Nanobody mutations against a Chryseobacterium sorting domain-containing protein

The target was the secretion system C-terminal sorting domain-containing protein from Chryseobacterium, possibly a single domain of it.

Target sequence: MAIDDLTWTCYSTLGVNESTKSVQLPIYPNPIKNSEYLYLNKKVNEILIYNSEGRLIKKSNLKSNSILINDLLKGMYFLKTENTTQKFIVN

Starting nanobody, numbered sequentially: QVQLVESGGALVQPGGSLRLSCAASGFTLSDSIARWYRQAPGKEREWVAGMFVKDGITSYEDSVKGRFTISRDDARNTVYLQMNSLKPEDTAVYYCNVGDDGEYWGQGTQVTVSS

Predicted structure:
Amino acid sequence: MAIDDLTWTCYSTLGVNESTKSVQLPIYPNPIKNSEYLYLNKKVNEILIYNSEGRLIKKSNLKSNSILINDLLKGMYFLKTENTTQKFIVN
Amino acid sequence: QVQLVESGGALVQPGGSLRLSCAASGFTLSDSIARWYRQAPGKEREWVAGMFVKDGITSYEDSVKGRFTISRDDARNTVYLQMNSLKPEDTAVYYCNVGDDGEYWGQGTQVTVSS
């Protein structure tokens, strides 16, 4: 039995487990400006960027821990990798 | 063969509530992106809400924020749109759209908000 439960760590147990997955460290910078790189905390094989409606607007298949943000309207976006999805703001 | 069946559309008075359902078969929603769109007569179809189903991350068009909530039931392979505080301008056919590239559409369900 994982110890974290009995110490009122109910948050880590379920659901999402997400939870048993790796801790999701934030991508940065957030907010980001155009002509800047958005960094992940590890290299990934594919980065997908979606607009606020969930439409794919940018894709990178290079193994990398970063992606250039350019020519995006100000607003909210999502960065998706194989294992994670995170929100970021372009301002 | 993917099928999406929307249901729950009805005639309702202003201020009322409805819950729309989008039940998928032939396609597992849990690793996909689900979206609701709506189209009023004579207007272009517009995005209403979206969800990255695996992570539960949601987004909403500004005019429905605070009134509409997208949710899911993985056991039923279904996505919902809870619509509260309905207004006449919410009158439209509501469409479910799923898939990473938005490739699957339902046939729509009519919502009419009128006194």
């Amino acid at each position: 039995m994982a110890i974290d439960d009995l110490t009122w760590t109910c948050y880590s147990t379920l659901g999402v487990n997400e939870s048993t997955k790796s801790v999701q460290l934030p991508i940065y910078p957030n907010p980001i400006k155009n002509s800047e790189y958005l960094y992940l905390n590890k290299k990934v094989n594919e980065i997908l960027i979606y607009n606020s409606e969930g439409r794919l607007i940018k894709k990178s298949n290079l193994k990398s821990n970063s992606i250039l943000i350019n020519d995006l309207l100000k607003g909210m976006y999502f960065l998706k990798t194989e294992n994670t999805t995170q929100k970021f703001i372009v301002n | 063969q993917v099928q999406l069946v929307e249901s729950g559309g009805a005639l309702v008075q202003p201020g009322g509530s409805l819950r729309l359902s989008c039940a998928a078969s032939g396609f597992t929603l849990s690793d996909s992106i689900a979206r609701w769109y709506r189209q009023a007569p004579g207007k272009e179809r517009e995005w209403v809400a979206g969800m990255f189903v695996k992570d539960g991350i949601t987004s909403y068009e500004d005019s429905v924020k605070g009134r509409f909530t997208i949710s899911r039931d993985d056991a039923r392979n279904t996505v919902y749109l809870q619509m509260n505080s309905l207004k006449p301008e919410d009158t439209a056919v509501y469409y479910c759209n799923v898939g990473d590239d938005g490739e699957y559409w339902g046939q729509g369900t009519q919502v009419t908000v009128s006194s």

All structures and outcomes here were predicted rather than measured, and real binding may differ.

1. K54G ranked about level with the starting sequence, which remained the parent. Binder Lys54, in CDR2, had only grazed target Glu82, so there may have been little to lose. The mutant could not be placed reliably on the target.

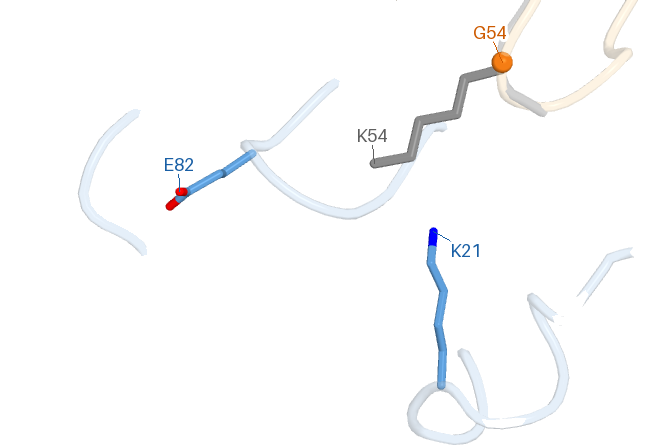
K54G overlaid on the parent pose near target Lys21 and Glu82, with the old side chain gray, the new one orange and target residues blue. Throughout, dashed lines are the polar contacts of just the one model drawn; the text follows the consensus of the predictions, so the two can differ.

2. R35A+F52M scored below the parent sequence and was dropped. Binder Arg35 in CDR1 had hydrogen-bonded to the target Gly54 backbone, while binder Phe52 in CDR2 lay against target Tyr50, Phe78, Lys80 and Thr85. Alanine cannot make that bond and methionine lacks a flat ring, so either could have been responsible. The new pose was uncertain.

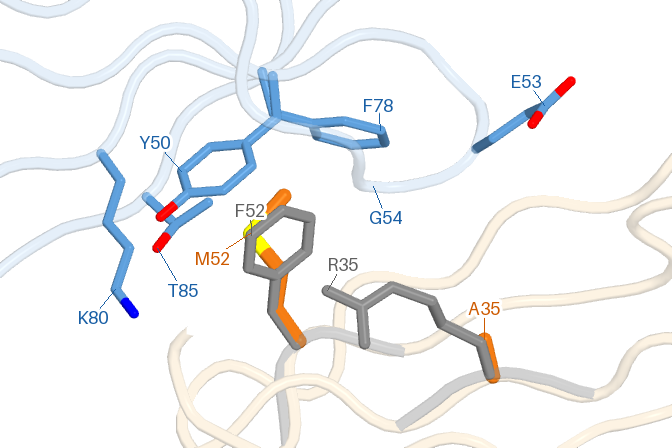
R35A+F52M overlaid on the parent pose, with target Tyr50, Gly54, Phe78, Lys80 and Thr85.

3. With S59N, predicted binding was stronger, and this became the parent sequence. Like serine, binder Asn59 in CDR2 hydrogen-bonded to the backbone of target Ser52, but it also reached target Phe78. The longer side chain probably helped by adding packing while preserving the polar contact.

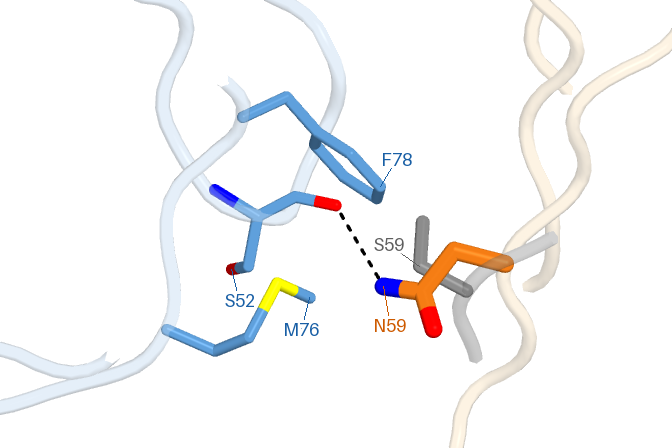
S59N with target Ser52, Met76 and Phe78.

4. I33V ranked better and was carried forward. Both side chains at this CDR1 position touched target Tyr50 and Gly54, but with valine, binder Asp100 in CDR3 gained a hydrogen bond to Tyr50. Being one carbon smaller, valine may have let the surfaces settle together.

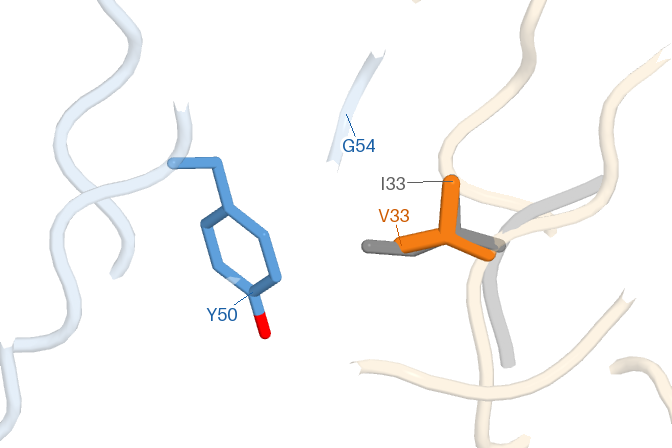
I33V with target Tyr50 and Gly54.

5. D55S+I57V came out ahead in the prediction, and both CDR2 mutations were kept. Binder Ser55 preserved aspartate's hydrogen bond to target Thr85, and binder Val57 covered target Phe78 and Thr85 as isoleucine had. These unchanged contacts did not explain the gain or show which mutation produced it.

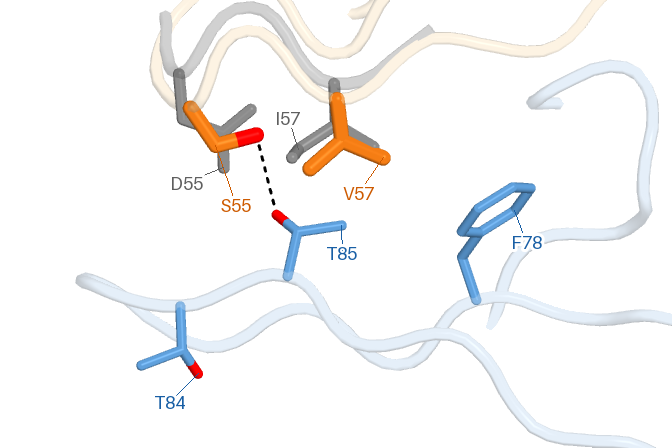
D55S+I57V with target Phe78, Thr84 and Thr85.

6. S30G+G102E scored above the parent sequence and replaced it. Binder position 30 in CDR1 had no lasting target contact before or after, and Glu102 in CDR3 lost glycine's faint contact with target Arg55.

Elsewhere, binder Asp31, Asp101 and Glu103 formed salt bridges with target Lys80, Lys59 and Arg55, respectively. Hydrogen bonds were lost from binder Tyr37 to target Glu53, and from the backbones of binder Asp100 and Asp101 to target Leu56 and Arg55. Better charge pairing may have outweighed those losses, though neither mutation could be credited alone.

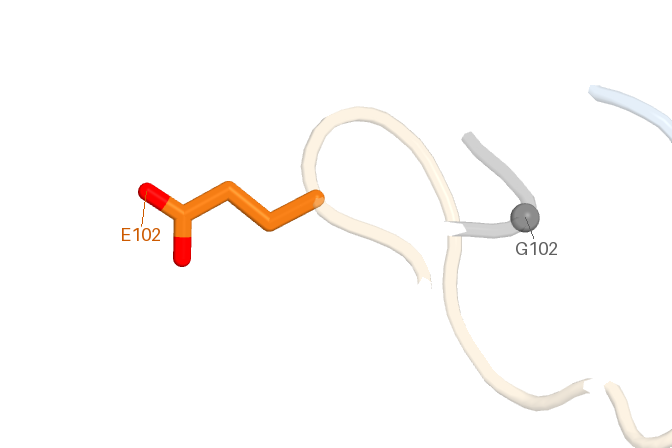
G102E with the old binder overlaid on the new pose and no target residue near enough to draw.

7. V33L ranked far worse and was discarded. Leucine still met target Tyr50 and Gly54, but the pose moved, and binder Tyr37 and Asn97 lost their hydrogen bonds to target Arg55. Relief of a close like-charge pairing between binder Arg35 and that arginine did not compensate. Leucine's longer reach probably crowded a spot better suited to valine.

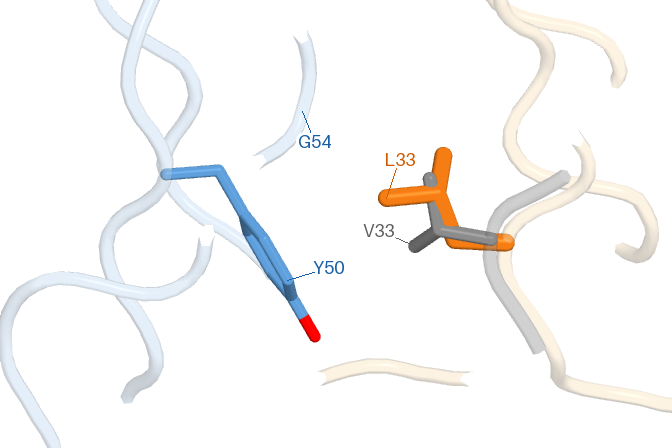
V33L with target Tyr50 and Gly54.

8. For F52W+K54D, predicted binding was weaker, so the parent sequence stayed. Binder Trp52 kept target Tyr50, Phe78 and Thr85 and reached target Gly54, but left Lys80. At binder position 54, a hydrogen bond to the target Glu82 backbone gave way to a salt bridge with Lys80, while binder Asp31 lost its own bridge to that lysine.

Framework Trp47 of the binder gained contact with target Ser52. The new aspartate may merely have displaced an existing charge partner, or the larger ring may have fitted less well.

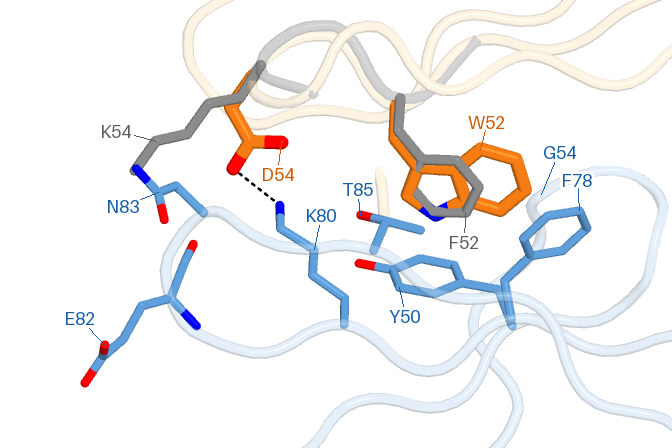
F52W+K54D with target Tyr50, Gly54, Phe78, Lys80, Glu82 and Thr85.

9. A34V+D101Q ranked better and became the parent sequence. Binder position 34 in CDR1 made no stable target contact with either side chain, and Gln101 gave up aspartate's salt bridge to target Lys59, which was evidently dispensable here. Binder Arg35 now rested against target Gly54. An indirect adjustment of the loops was plausible, but the two mutations were not separated.

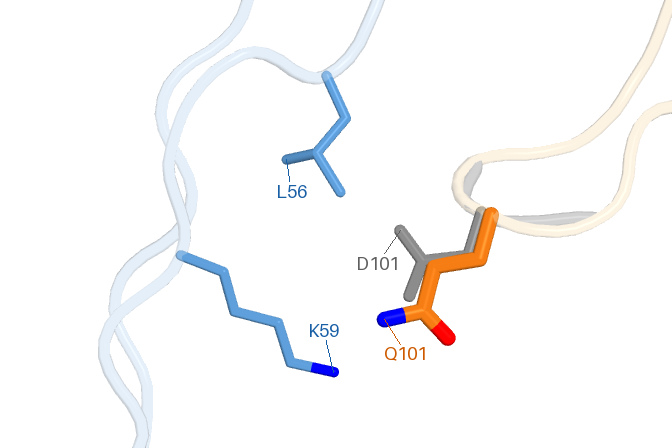
D101Q with target Leu56 and Lys59.

10. V33I+V57S fell far behind in the prediction and was not kept. Binder Ile33 retained target Tyr50 and Gly54, but Ser57 only brushed target Phe78 and Thr85, which valine had covered. Binder Arg35 and Asp100 lost their packing against target Gly54 and Leu56, respectively.

New contacts from binder Phe52, Thr58 and Asn59 to target Gly54, Lys87 and Met76 did not make up the difference. Isoleucine had already trailed valine in design 4, and the loss of nonpolar surface at position 57 likely added to the cost.

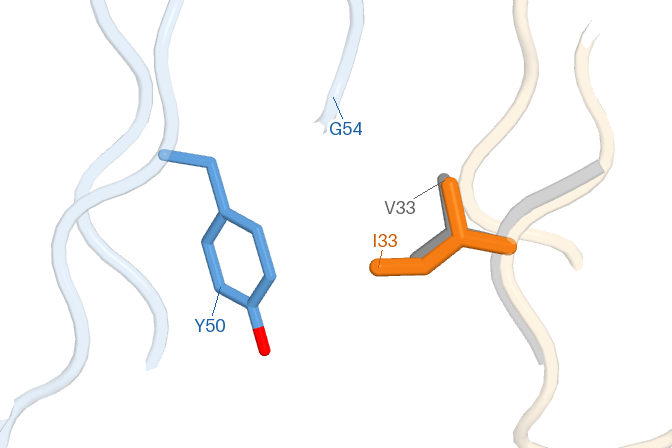
V33I with target Tyr50 and Gly54, the old binder overlaid on the new pose.

11. S55G scored far below the parent sequence and was dropped. Without a hydroxyl, binder position 55 lost its hydrogen bond to target Thr85. Binder Phe52 also left target Lys80, and binder Lys54 lost its bond to the target Glu82 backbone. Serine therefore seemed to steady the surrounding CDR2 loop, which glycine may have loosened.

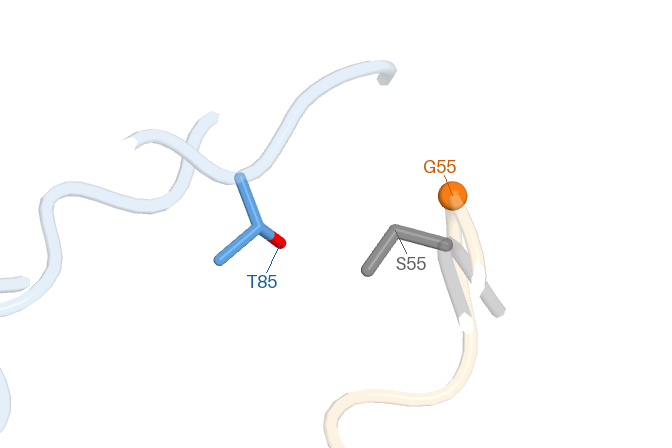
S55G with target Thr85.

12. D100T made predicted binding much weaker and was set aside. Binder Asp100 had both hydrogen-bonded to and leaned against target Tyr50, and it also touched target Leu56. Threonine retained only Leu56, and the backbone of binder Asp31 lost its bond to target Lys80. The short, branched side chain apparently could not replace the carboxylate as a partner for tyrosine.

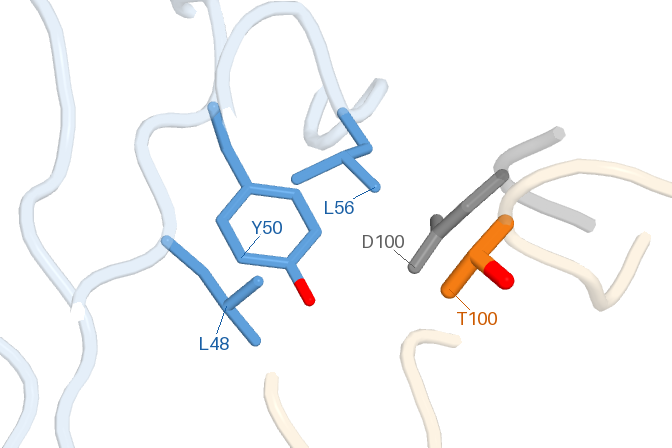
D100T with target Leu48, Tyr50 and Leu56.

13. N59G ranked far worse, leaving the parent sequence in place. Glycine provided neither the hydrogen bond to the target Ser52 backbone nor the contact with target Phe78, and the binder shifted. Serine and asparagine had both made that bond, suggesting that it helped fix the orientation.

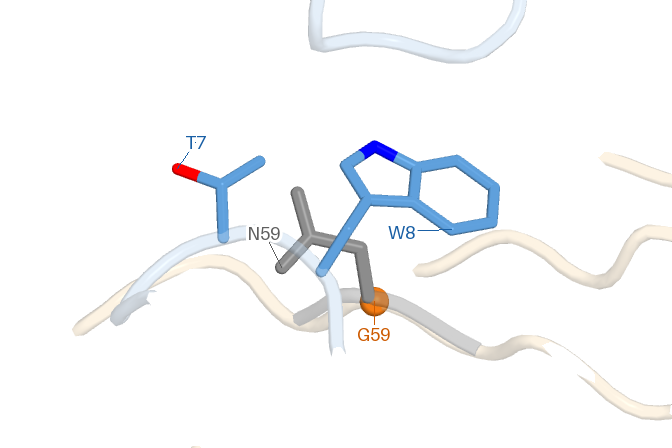
N59G with target Thr7 and Trp8, the old binder overlaid on the new pose.

14. F52Y+E103Q came out far behind in the prediction and was rejected. No dependable pose was obtained. Tyrosine added a hydroxyl to the binder ring that had nestled among target Tyr50, Phe78, Lys80 and Thr85, while glutamine removed the charge that had paired with target Arg55. Either could have accounted for the drop.

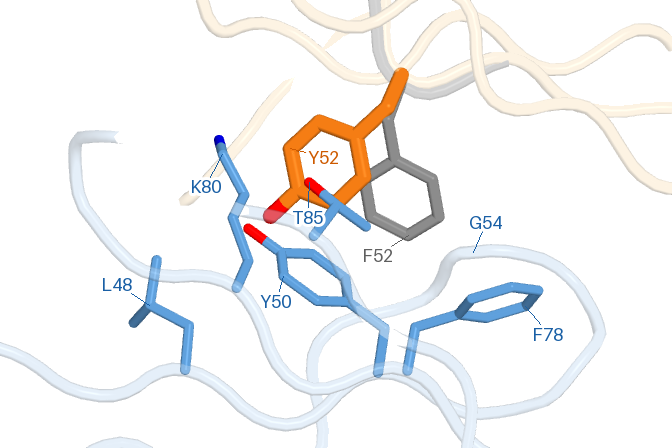
F52Y overlaid on the parent pose, with target Tyr50, Phe78, Lys80 and Thr85.

15. With S55Y, predicted binding was far weaker, and the parent sequence was retained. Binder Tyr55 lost the bond to target Thr85, instead touching target Ser22, Asn83 and Thr84 and hydrogen-bonding to the Asn83 backbone. The pose changed, and binder Phe52 traded target Lys80 for Gly54. The ring was probably too bulky for serine's place, despite its new contacts.

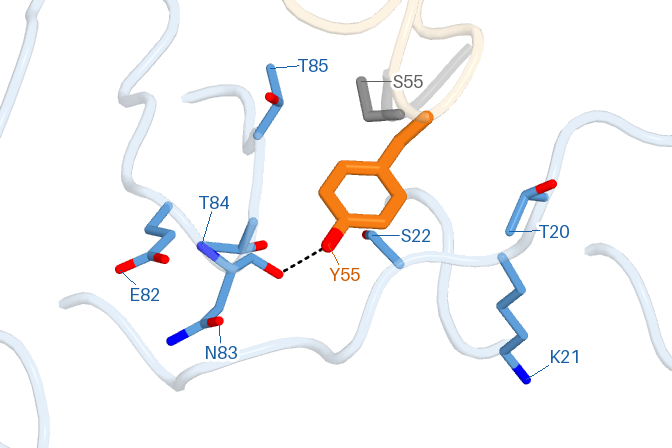
S55Y with target Ser22, Asn83, Thr84 and Thr85, the old binder overlaid on the new pose.

16. V33L+S55D scored far below the parent sequence and was discarded. The pose was too uncertain to tell whether binder position 33 still met target Tyr50 and Gly54, or position 55 still bonded to target Thr85. Leucine alone had been very costly in design 7, so this said little about aspartate, which had made that bond in the starting nanobody.

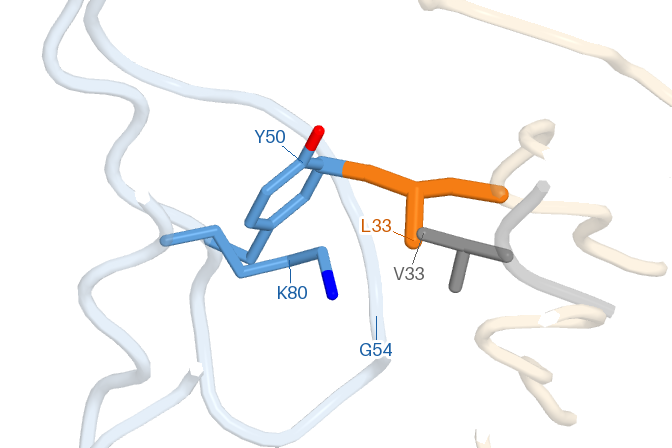
V33L with target Tyr50, Gly54 and Lys80.

17. V57Q+E103D ranked far worse and was not adopted. Binder Asp103 preserved the salt bridge to target Arg55. Binder Gln57 kept target Phe78 but lost Thr85, and binder Ser55 also lost its hydrogen bond to that threonine. This pointed toward the long, polar glutamine, although the shorter acid could not be ruled out.

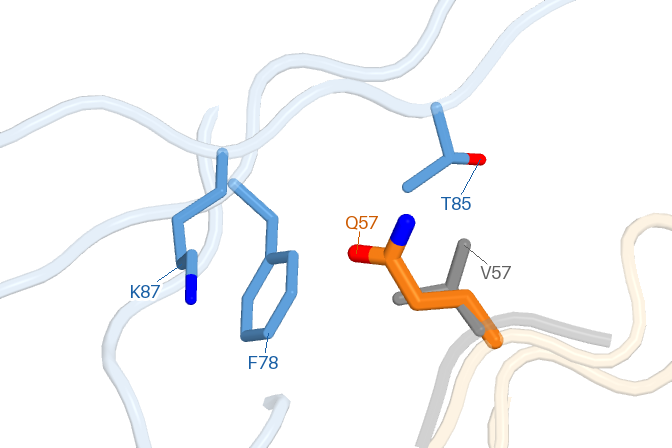
V57Q with target Phe78, Thr85 and Lys87.

Design 9 was the best overall, ranking far better than the starting nanobody with a confidently predicted interface. It carried S30G+I33V+A34V+D55S+I57V+S59N+D101Q+G102E.

Final sequence: QVQLVESGGALVQPGGSLRLSCAASGFTLGDSVVRWYRQAPGKEREWVAGMFVKSGVTNYEDSVKGRFTISRDDARNTVYLQMNSLKPEDTAVYYCNVGDQEEYWGQGTQVTVSS

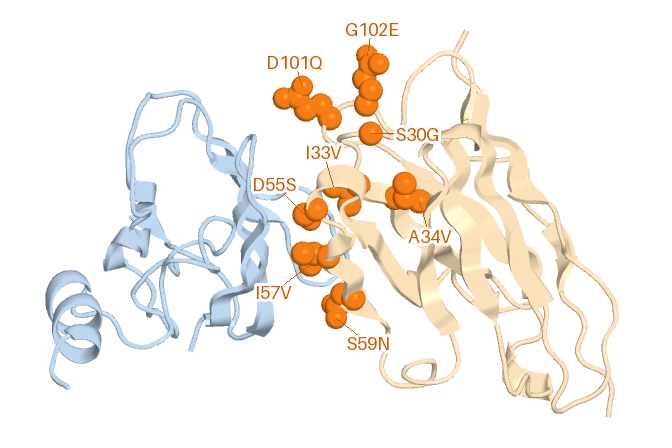
The final complex, with the target pale blue, the binder pale orange and side chains that differ from the start as orange spheres.

The predictions favored compact hydrophobic side chains over the target strand residues Tyr50, Phe78 and Thr85. Binder Val33 met Tyr50, Val57 covered Phe78 and Thr85, and Phe52 spanned this surface out to target Lys80. Around them, the preferred polar residues were binder Ser55 for target Thr85, Asn59 for the target Ser52 backbone and Asp100 for target Tyr50.

In the final model, binder Asp31 and Glu103 supplied negative charges for target Lys80 and Arg55. Binder Trp47, Arg35 and Tyr37 held the target loop from Glu53 to Arg55.

The predictions disfavored anything larger than valine at binder position 33, glycine or tyrosine at 55, glycine at 59 and threonine at 100. Replacing Phe52 or making position 57 polar also looked unfavorable, though these were tested only alongside other mutations.